# A helical minibinder against heme oxygenase

The target was heme oxygenase from Alteromonadaceae: MNINKLFLALRESSSEPHKQLEATYPFCYQMRSEAFSPLHYGRALSVLRAFHVYAAPFVARLPAEIRHLIIVDDVIDALNLDLQILGVQEEQPEFKSALSSQSPTSLLAFSYVWMGSSMGGSIISRWLQSRHPGLPQQYYRTMAETGANWETFKACATDWAGANNINDDDAGDAARQVFESIINTASHYSEPA

The starting binder had 63 residues: MDFKFLKGMSEKELEELLEEVIDELFEALREMMAEGDSSKAKRLKKLMEAIFDQLDKRREKKK

In silico complex, binder last:
């Protein structure tokens, strides 16, 4: 078995902030039947939209063989549609990052978090279909379409990272920072009492 | 591949199994993201779909 050291570093550095994100409002109520609400759902989609909008110029700088796996414009359209149907009128959060879109390491980190977020889309979409069929779910349905691209993404990203001499630990640190930025974006909202 | 045993489970038992399967599936996805082996995640996804289908079918009959 060949160990992919790049993707191990990406996962190891992002594991703790990923758990923290899952415990952070409004994501902490995702797929929780008794705690779920359209308010929390709309806020979670708003945070995700802030991430995807910010990530778009990073994705645009990726090589074509990676870029075409990441349907960021379709996902933003899906988020806009879902939020419109939900009637979200709140001030939208802003995503902020110190990572440079000129850095291959940063491009890799954003693409990793983007593709990683697609892996659970089919699960969440199926749950929504069963438990809340009246809620819009175009975002998760669209993300579920990209989950099949994971193995191709991993192979292409690994080769590209090698060609650009991307350091594994630097990539892991950048991915951690992307997750921390999502958590900071979510802090725009306060959990209702 | 064939989950006939689900038909003999109560709705409460199906709900409990579903929670366990979803938790295990997210863990299997995280392992796959680093290790590349998708077989566990594929099996768990098929089971999850079968549980949802069983629950949805029973809820339709209650209408």
């Amino acid at each position: 078995m060949n160990i992919n050291k790049l993707f191990l570093a990406l996962r190891e550095s992002s594991s703790e902030p990923h758990k923290q994100l899952e415990a952070t409002y409004p994501f902490c109520y995702q797929m929780r039947s008794e705690a779920f609400s359209p308010l929390h759902y709309g806020r979670a989609l708003s945070v995700l939209r802030a991430f995807h909008v910010y990530a778009a110029p990073f994705v645009a700088r990726l090589p074509a063989e990676i870029r075409h796996l990441i349907i960021v414009d379709d996902v933003i359209d899906a988020l806009n549609l879902d939020l419109q149907i939900l009637g979200v009128q709140e001030e939208q959060p802003e995503f902020k990052s110190a990572l440079s879109s000129q850095s291959p390491t940063s491009l890799l980190a954003f693409s990793y978090v983007w593709m990683g977020s697609s892996m659970g889309g089919s699960i969440i979409s199926r749950w929504l279909q069963s438990r809340h069929p009246g809620l819009p779910q175009q975002y998760y349905r669209t993300m579920a379409e990209t989950g099949a691209n994971w193995e191709t993404f991993k192979a292409c990203a690994t080769d590209w990272a090698g060609a650009n001499n991307i350091n594994d630990d630097d990539a892991g640190d950048a991915a951690r920072q992307v997750f921390e930025s999502i958590i900071n974006t979510a802090s725009h909202y306060s959990e209702p009492a | 591949m064939d989950f006939k045993f689900l038909k003999g489970m109560s709705e409460k038992e199906l709900e409990e199994l579903l929670e366990e399967v979803i938790d295990e599936l997210f863990e299997a996805l995280r392992e796959m993201m680093a290790e590349g082996d998708s077989s566990k995640a594929k099996r768990l996804k098929k089971l999850m779909e079968a549980i949802f289908d069983q629950l949805d079918k029973r809820r339709e009959k209650k209408k």

Binder helix 2 lay along the target's Met31, Ile123 and Met119, ending near Arg11, Tyr112, Trp150 and Lys154. Helix 3 faced the target's Arg126, Trp127, Ser130 and Arg131. All structures and binding effects were computed, not measured. Each step was compared with the parent sequence, the best design up to then.

## The two binding helices

F26L+E35M+F52V was expected to reduce affinity. Binder Leu26 kept the target's Ile123 but lost Met31, while Val52 no longer reached Trp127. Binder Met35, like the glutamate before it, only grazed the target. Shrinking two aromatic side chains probably left the nonpolar surface less well covered.

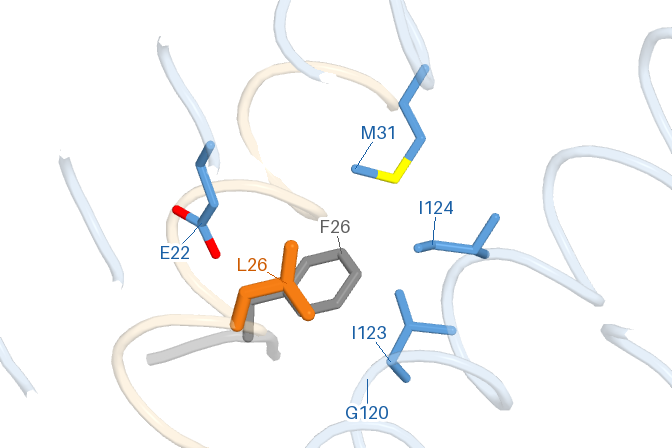
F26L near target Met31 and Ile123, with the old side chain gray, the new one orange and target residues blue. These views use one predicted model apiece and draw its polar contacts as dashes; the text counts only contacts that most of the models share.

M1Q+R30D+E49K was far inferior by the score. Binder position 1 made no lasting contact, and Asp30 exchanged bonds to the target's Arg11 and Glu22 for a hydrogen bond to His18. Binder Lys49 lost the salt bridge to target Arg126, as did Asp53 and Asp56, suggesting that a positive charge disrupted this acidic cluster.

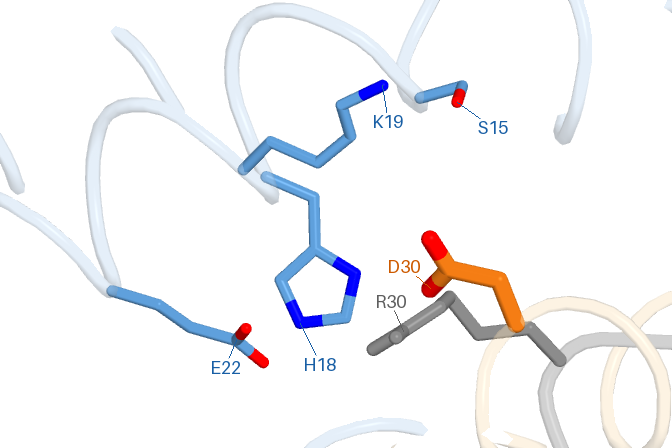
R30D near target Ser15, His18 and Glu22.

L29I+R30D+A34G was expected to enhance affinity and became the parent sequence. This time binder Asp30 formed a salt bridge with target Arg11 and kept the backbone hydrogen bond, so R30D alone hardly explained the preceding loss. Binder Ile29 still touched target Met119. Gly34 gave up packing on the target's Leu8 and Arg11 but remained bonded to Lys154, now joined by binder Gly36. No mutation could be credited separately.

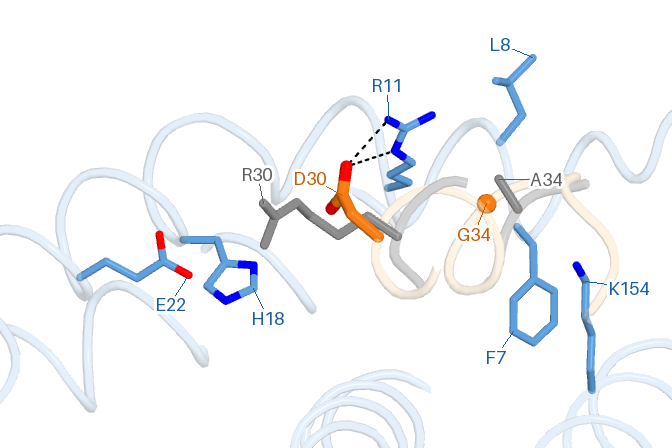
A34G and R30D near target Leu8, Arg11, Glu22 and Lys154.

## Along helix 2 and its neighbours

E19D+E31D+K45I left predicted affinity about the same, and the parent sequence stayed. Binder Asp19 retained the salt bridge to target Arg32 and Asp31 gained one to Arg11, whereas Ile45 lost lysine's hydrogen bond to Ser122. These exposed polar gains and losses may have cancelled.

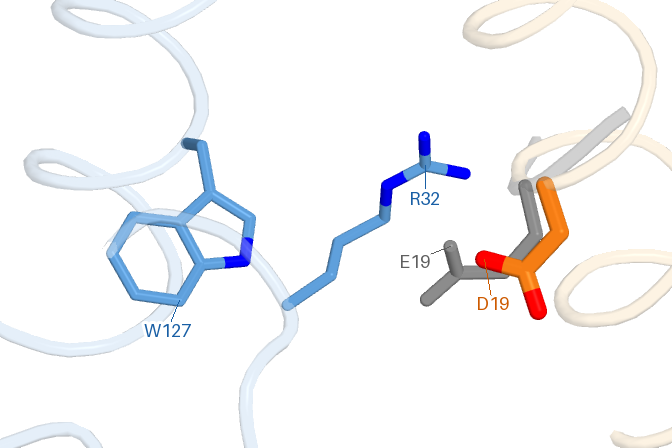
E19D near target Arg32 and Trp127.

F26E+E31Q+M33S was level by the score and was not adopted. Binder Ser33 kept a backbone hydrogen bond to target Tyr112 but shed methionine's packing on Tyr112, Gly116, Met119 and Trp150. Binder Glu26 traded target Ile123 for a salt bridge to Arg32, and Gln31 remained marginal. The new charge pair may have compensated, but the contacts did not readily explain why losing so much packing cost so little.

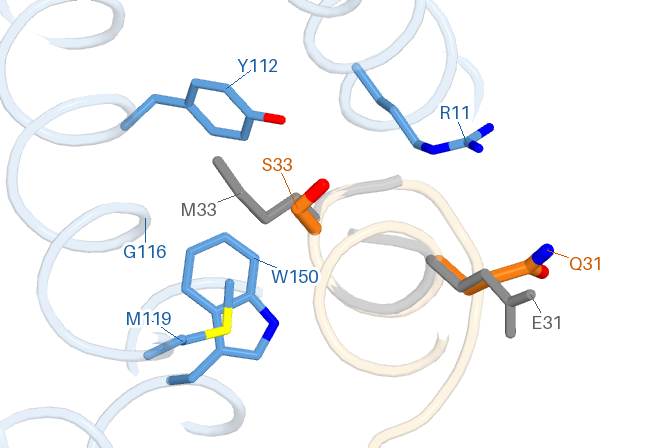
M33S and E31Q near target Arg11, Tyr112, Met119 and Trp150.

E19W+A41R+K45L proved superior by the score and was carried forward as the parent sequence. Binder Trp19 replaced a salt bridge to target Arg32 with packing on both Met31 and Arg32. Where binder Ala41 had made no steady contact, arginine lay against target Met119 and hydrogen-bonded to its backbone. Leu45 only brushed the target's Ser122 and Ile123. The longer reach at positions 19 and 41 plausibly enlarged the interface.

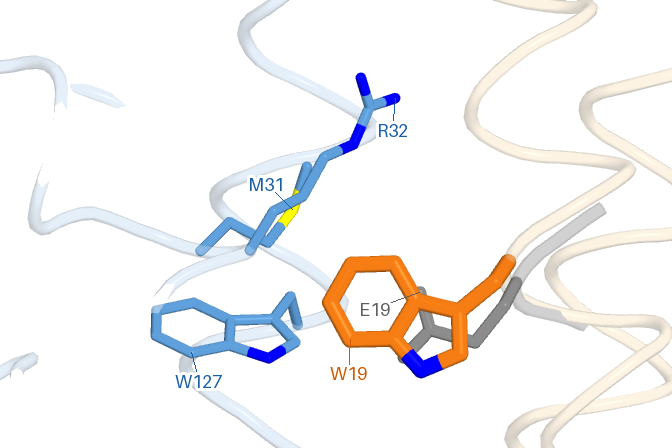
E19W near target Met31, Arg32 and Trp127.

## The Arg126 face and the Met119 patch

With E15R+F52D+R59E, affinity was expected to fall sharply. Binder Arg15 lost glutamate's salt bridge to target Arg131, and Glu59 lost arginine's hydrogen bond to the Ser130 backbone. Binder Asp52 paired with target Arg126, but the aromatic packing vanished, along with the bridges from Glu49 and Asp56. The extra acid seemed to compete with its neighbours.

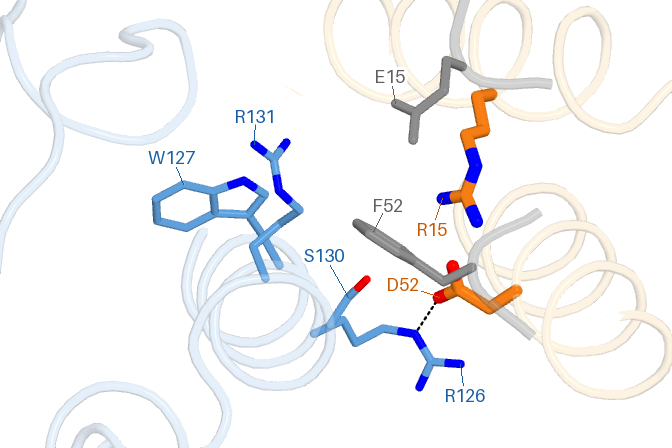
F52D and E15R near target Arg126, Trp127, Ser130 and Arg131.

I29L+F52A+D56L was markedly inferior by the score. Binder Leu29 still met target Met119, but Ala52 was too short to cover the Arg126–Trp127–Ser130 surface. Binder Leu56 touched the target's Gln129 and Pro133 instead of bonding to Arg126 and Ser130, apparently a poor exchange.

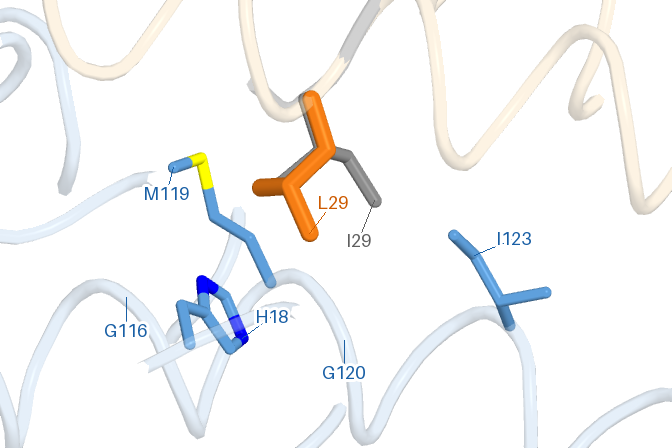
I29L near target Gly116, Met119 and Ile123.

A large drop in predicted affinity followed M33I+L45F+E49D. Binder Ile33 gained target Arg11 but lost Gly116 and the backbone bond to Tyr112. Binder Phe45 packed on the target's Ser122 and Ile123, while the shorter Asp49 kept its bridge to Arg126 without the packing. Since serine had been tolerated at position 33, lost packing there was an incomplete explanation; isoleucine's branched shape or the other mutations may have mattered.

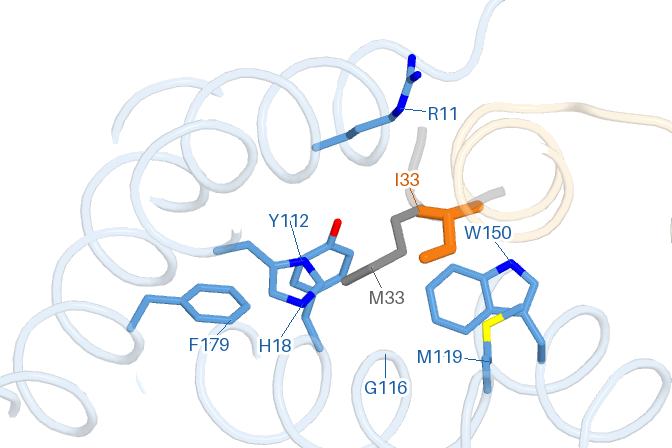
M33I near target Arg11, Tyr112, Gly116, Met119 and Trp150.

## The end of helix 2

E31D+M32P+R59A was expected to reduce affinity greatly. Binder Pro32 lost methionine's packing on the target's Met119 and Trp150 and its backbone bonds to Trp150 and Lys154. Neither Asp31 nor Ala59 held a contact, and the whole binder shifted. Proline, which lacks an amide hydrogen, may have distorted the helix end.

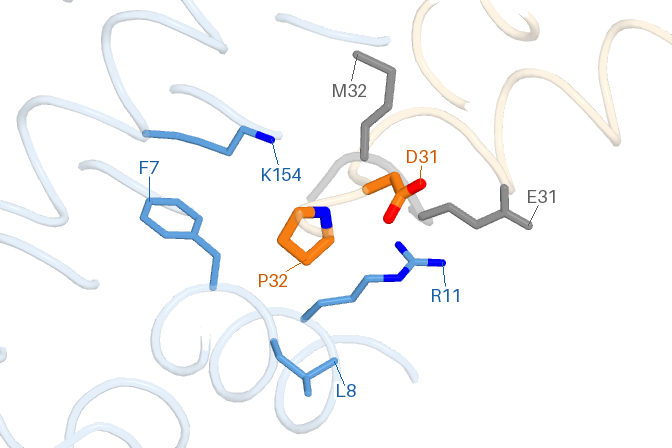
M32P and E31D near target Leu8, Arg11 and Lys154, with the old binder laid onto the new pose.

By the score, M33V+M48E+F52E was far inferior. Binder Val33 retained the target's Tyr112 and Trp150 but lost Gly116 and Met119. Binder Glu48 bridged to target Arg126 at the expense of packing on it and Ile123, and Glu52 scarcely made contact. Charge apparently could not replace nonpolar cover here.

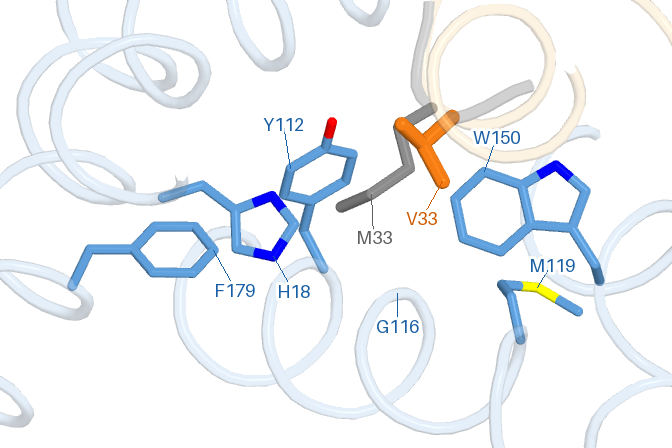
M33V near target Tyr112, Gly116, Met119 and Trp150.

W19A+M32Q+G34A lowered the expected affinity. Binder Ala19 no longer reached the target's Met31 and Arg32. Gln32, though close to methionine in size, only skimmed target Met119 and Trp150 and lost its backbone bonds. Binder Ala34 regained packing on target Arg11, seemingly too little to compensate.

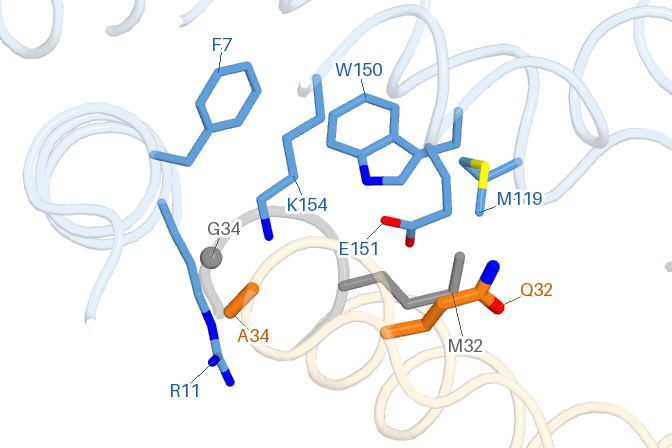
M32Q and G34A near target Arg11, Met119, Trp150 and Lys154.

## The connecting loop and flanking helices

E35Y+E49R+D56P came out much inferior by the score. Binder Tyr35 rested on target Leu8, as glutamate had. Binder Arg49 and Pro56 each forfeited a salt bridge to target Arg126, and Pro56 also lost Ser130. Like-charge repulsion and a proline within helix 3 were both plausible causes.

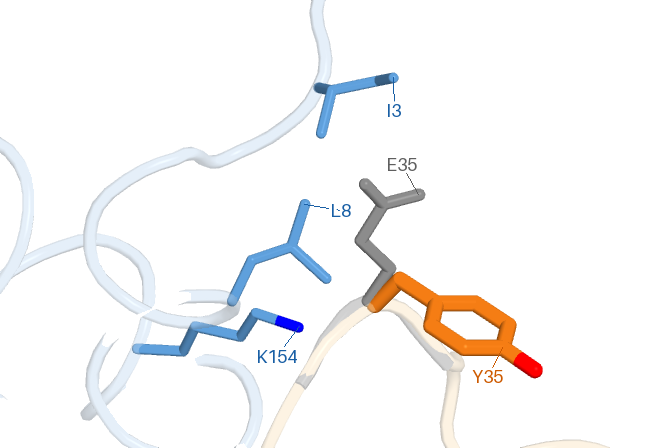
E35Y near target Ile3, Leu8 and Lys154.

L25F+M32D+G36E was expected to weaken binding substantially. Binder Phe25 added target Met119 to its Ile123 contact, and Glu36 gained a backbone bond to Lys154. Binder Asp32 kept its backbone bonds but lost its packing and placed a negative charge beside target Glu151. Binder Arg41 left the target's Met119 backbone and paired with Glu151, a rearrangement that evidently did not offset the losses.

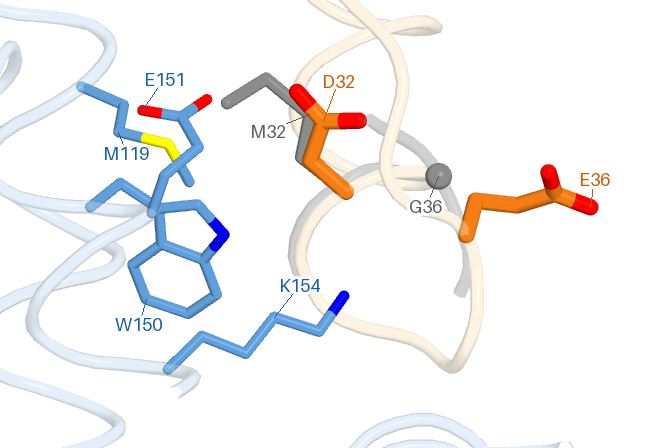
M32D and G36E near target Met119, Trp150, Glu151 and Lys154.

Predicted affinity also fell steeply with F26I+D30Y+M32R. Binder Ile26 lost the target's Met31 and Ile123, while Tyr30 left Arg11 and Ser15 for His18 and Glu22. Binder Arg32 bridged to target Glu151 but no longer packed on Trp150, and binder Ser38 lost its hold on Glu151. The new contacts seemed unable to replace those displaced.

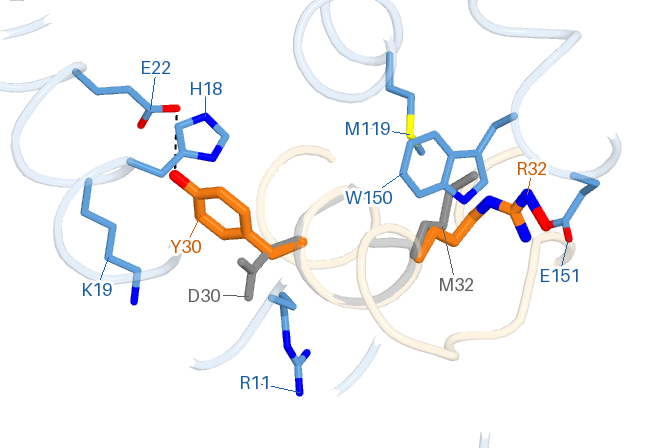
M32R and D30Y near target Arg11, His18, Glu22, Trp150 and Glu151.

## What the target wants from a binder

The best design carried E19W+L29I+R30D+A34G+A41R+K45L and was superior to the start by the score, with a confidently predicted interface: MDFKFLKGMSEKELEELLWEVIDELFEAIDEMMGEGDSSKRKRLLKLMEAIFDQLDKRREKKK

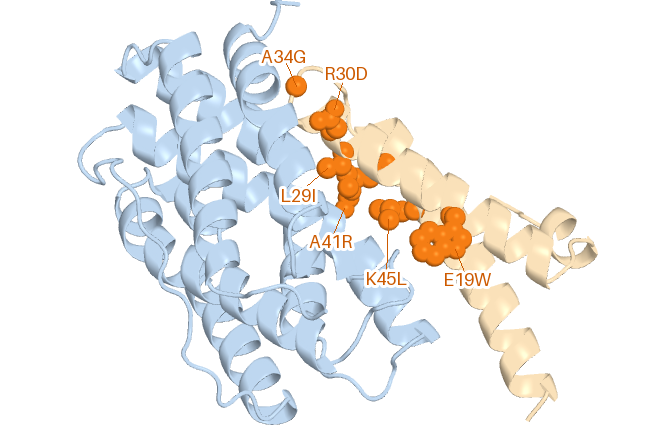
The final complex, with the target pale blue, the binder pale orange and side chains that differ from the start as orange spheres.

Because mutations came in groups, individual preferences remained inferences. The predictions favored a nonpolar strip on the binder: Trp19 and Phe26 over target Met31, Ile22, Leu25 and Met48 on Ile123, Ile29 on Met119, and Met32 and Met33 against Met119 and Trp150. Binder Phe52 supplied an aromatic cover for target Arg126 and Trp127. Every step replacing Met32 or Phe52 was inferior, whereas Phe26 and Met33 were exchanged together once without a clear cost.

Around this strip, the predictions favored binder acids facing target arginines: Glu15 at Arg131, Asp23 at Arg32, Asp30 at Arg11, and Glu49, Asp53 and Asp56 at Arg126. Binder Gly34 and Arg41 added hydrogen bonds to target Lys154 and the Met119 backbone. The predictions disfavored positive charge at binder position 49, prolines in the binding helices, and acids that gained a salt bridge at the cost of packing at positions 48 and 52.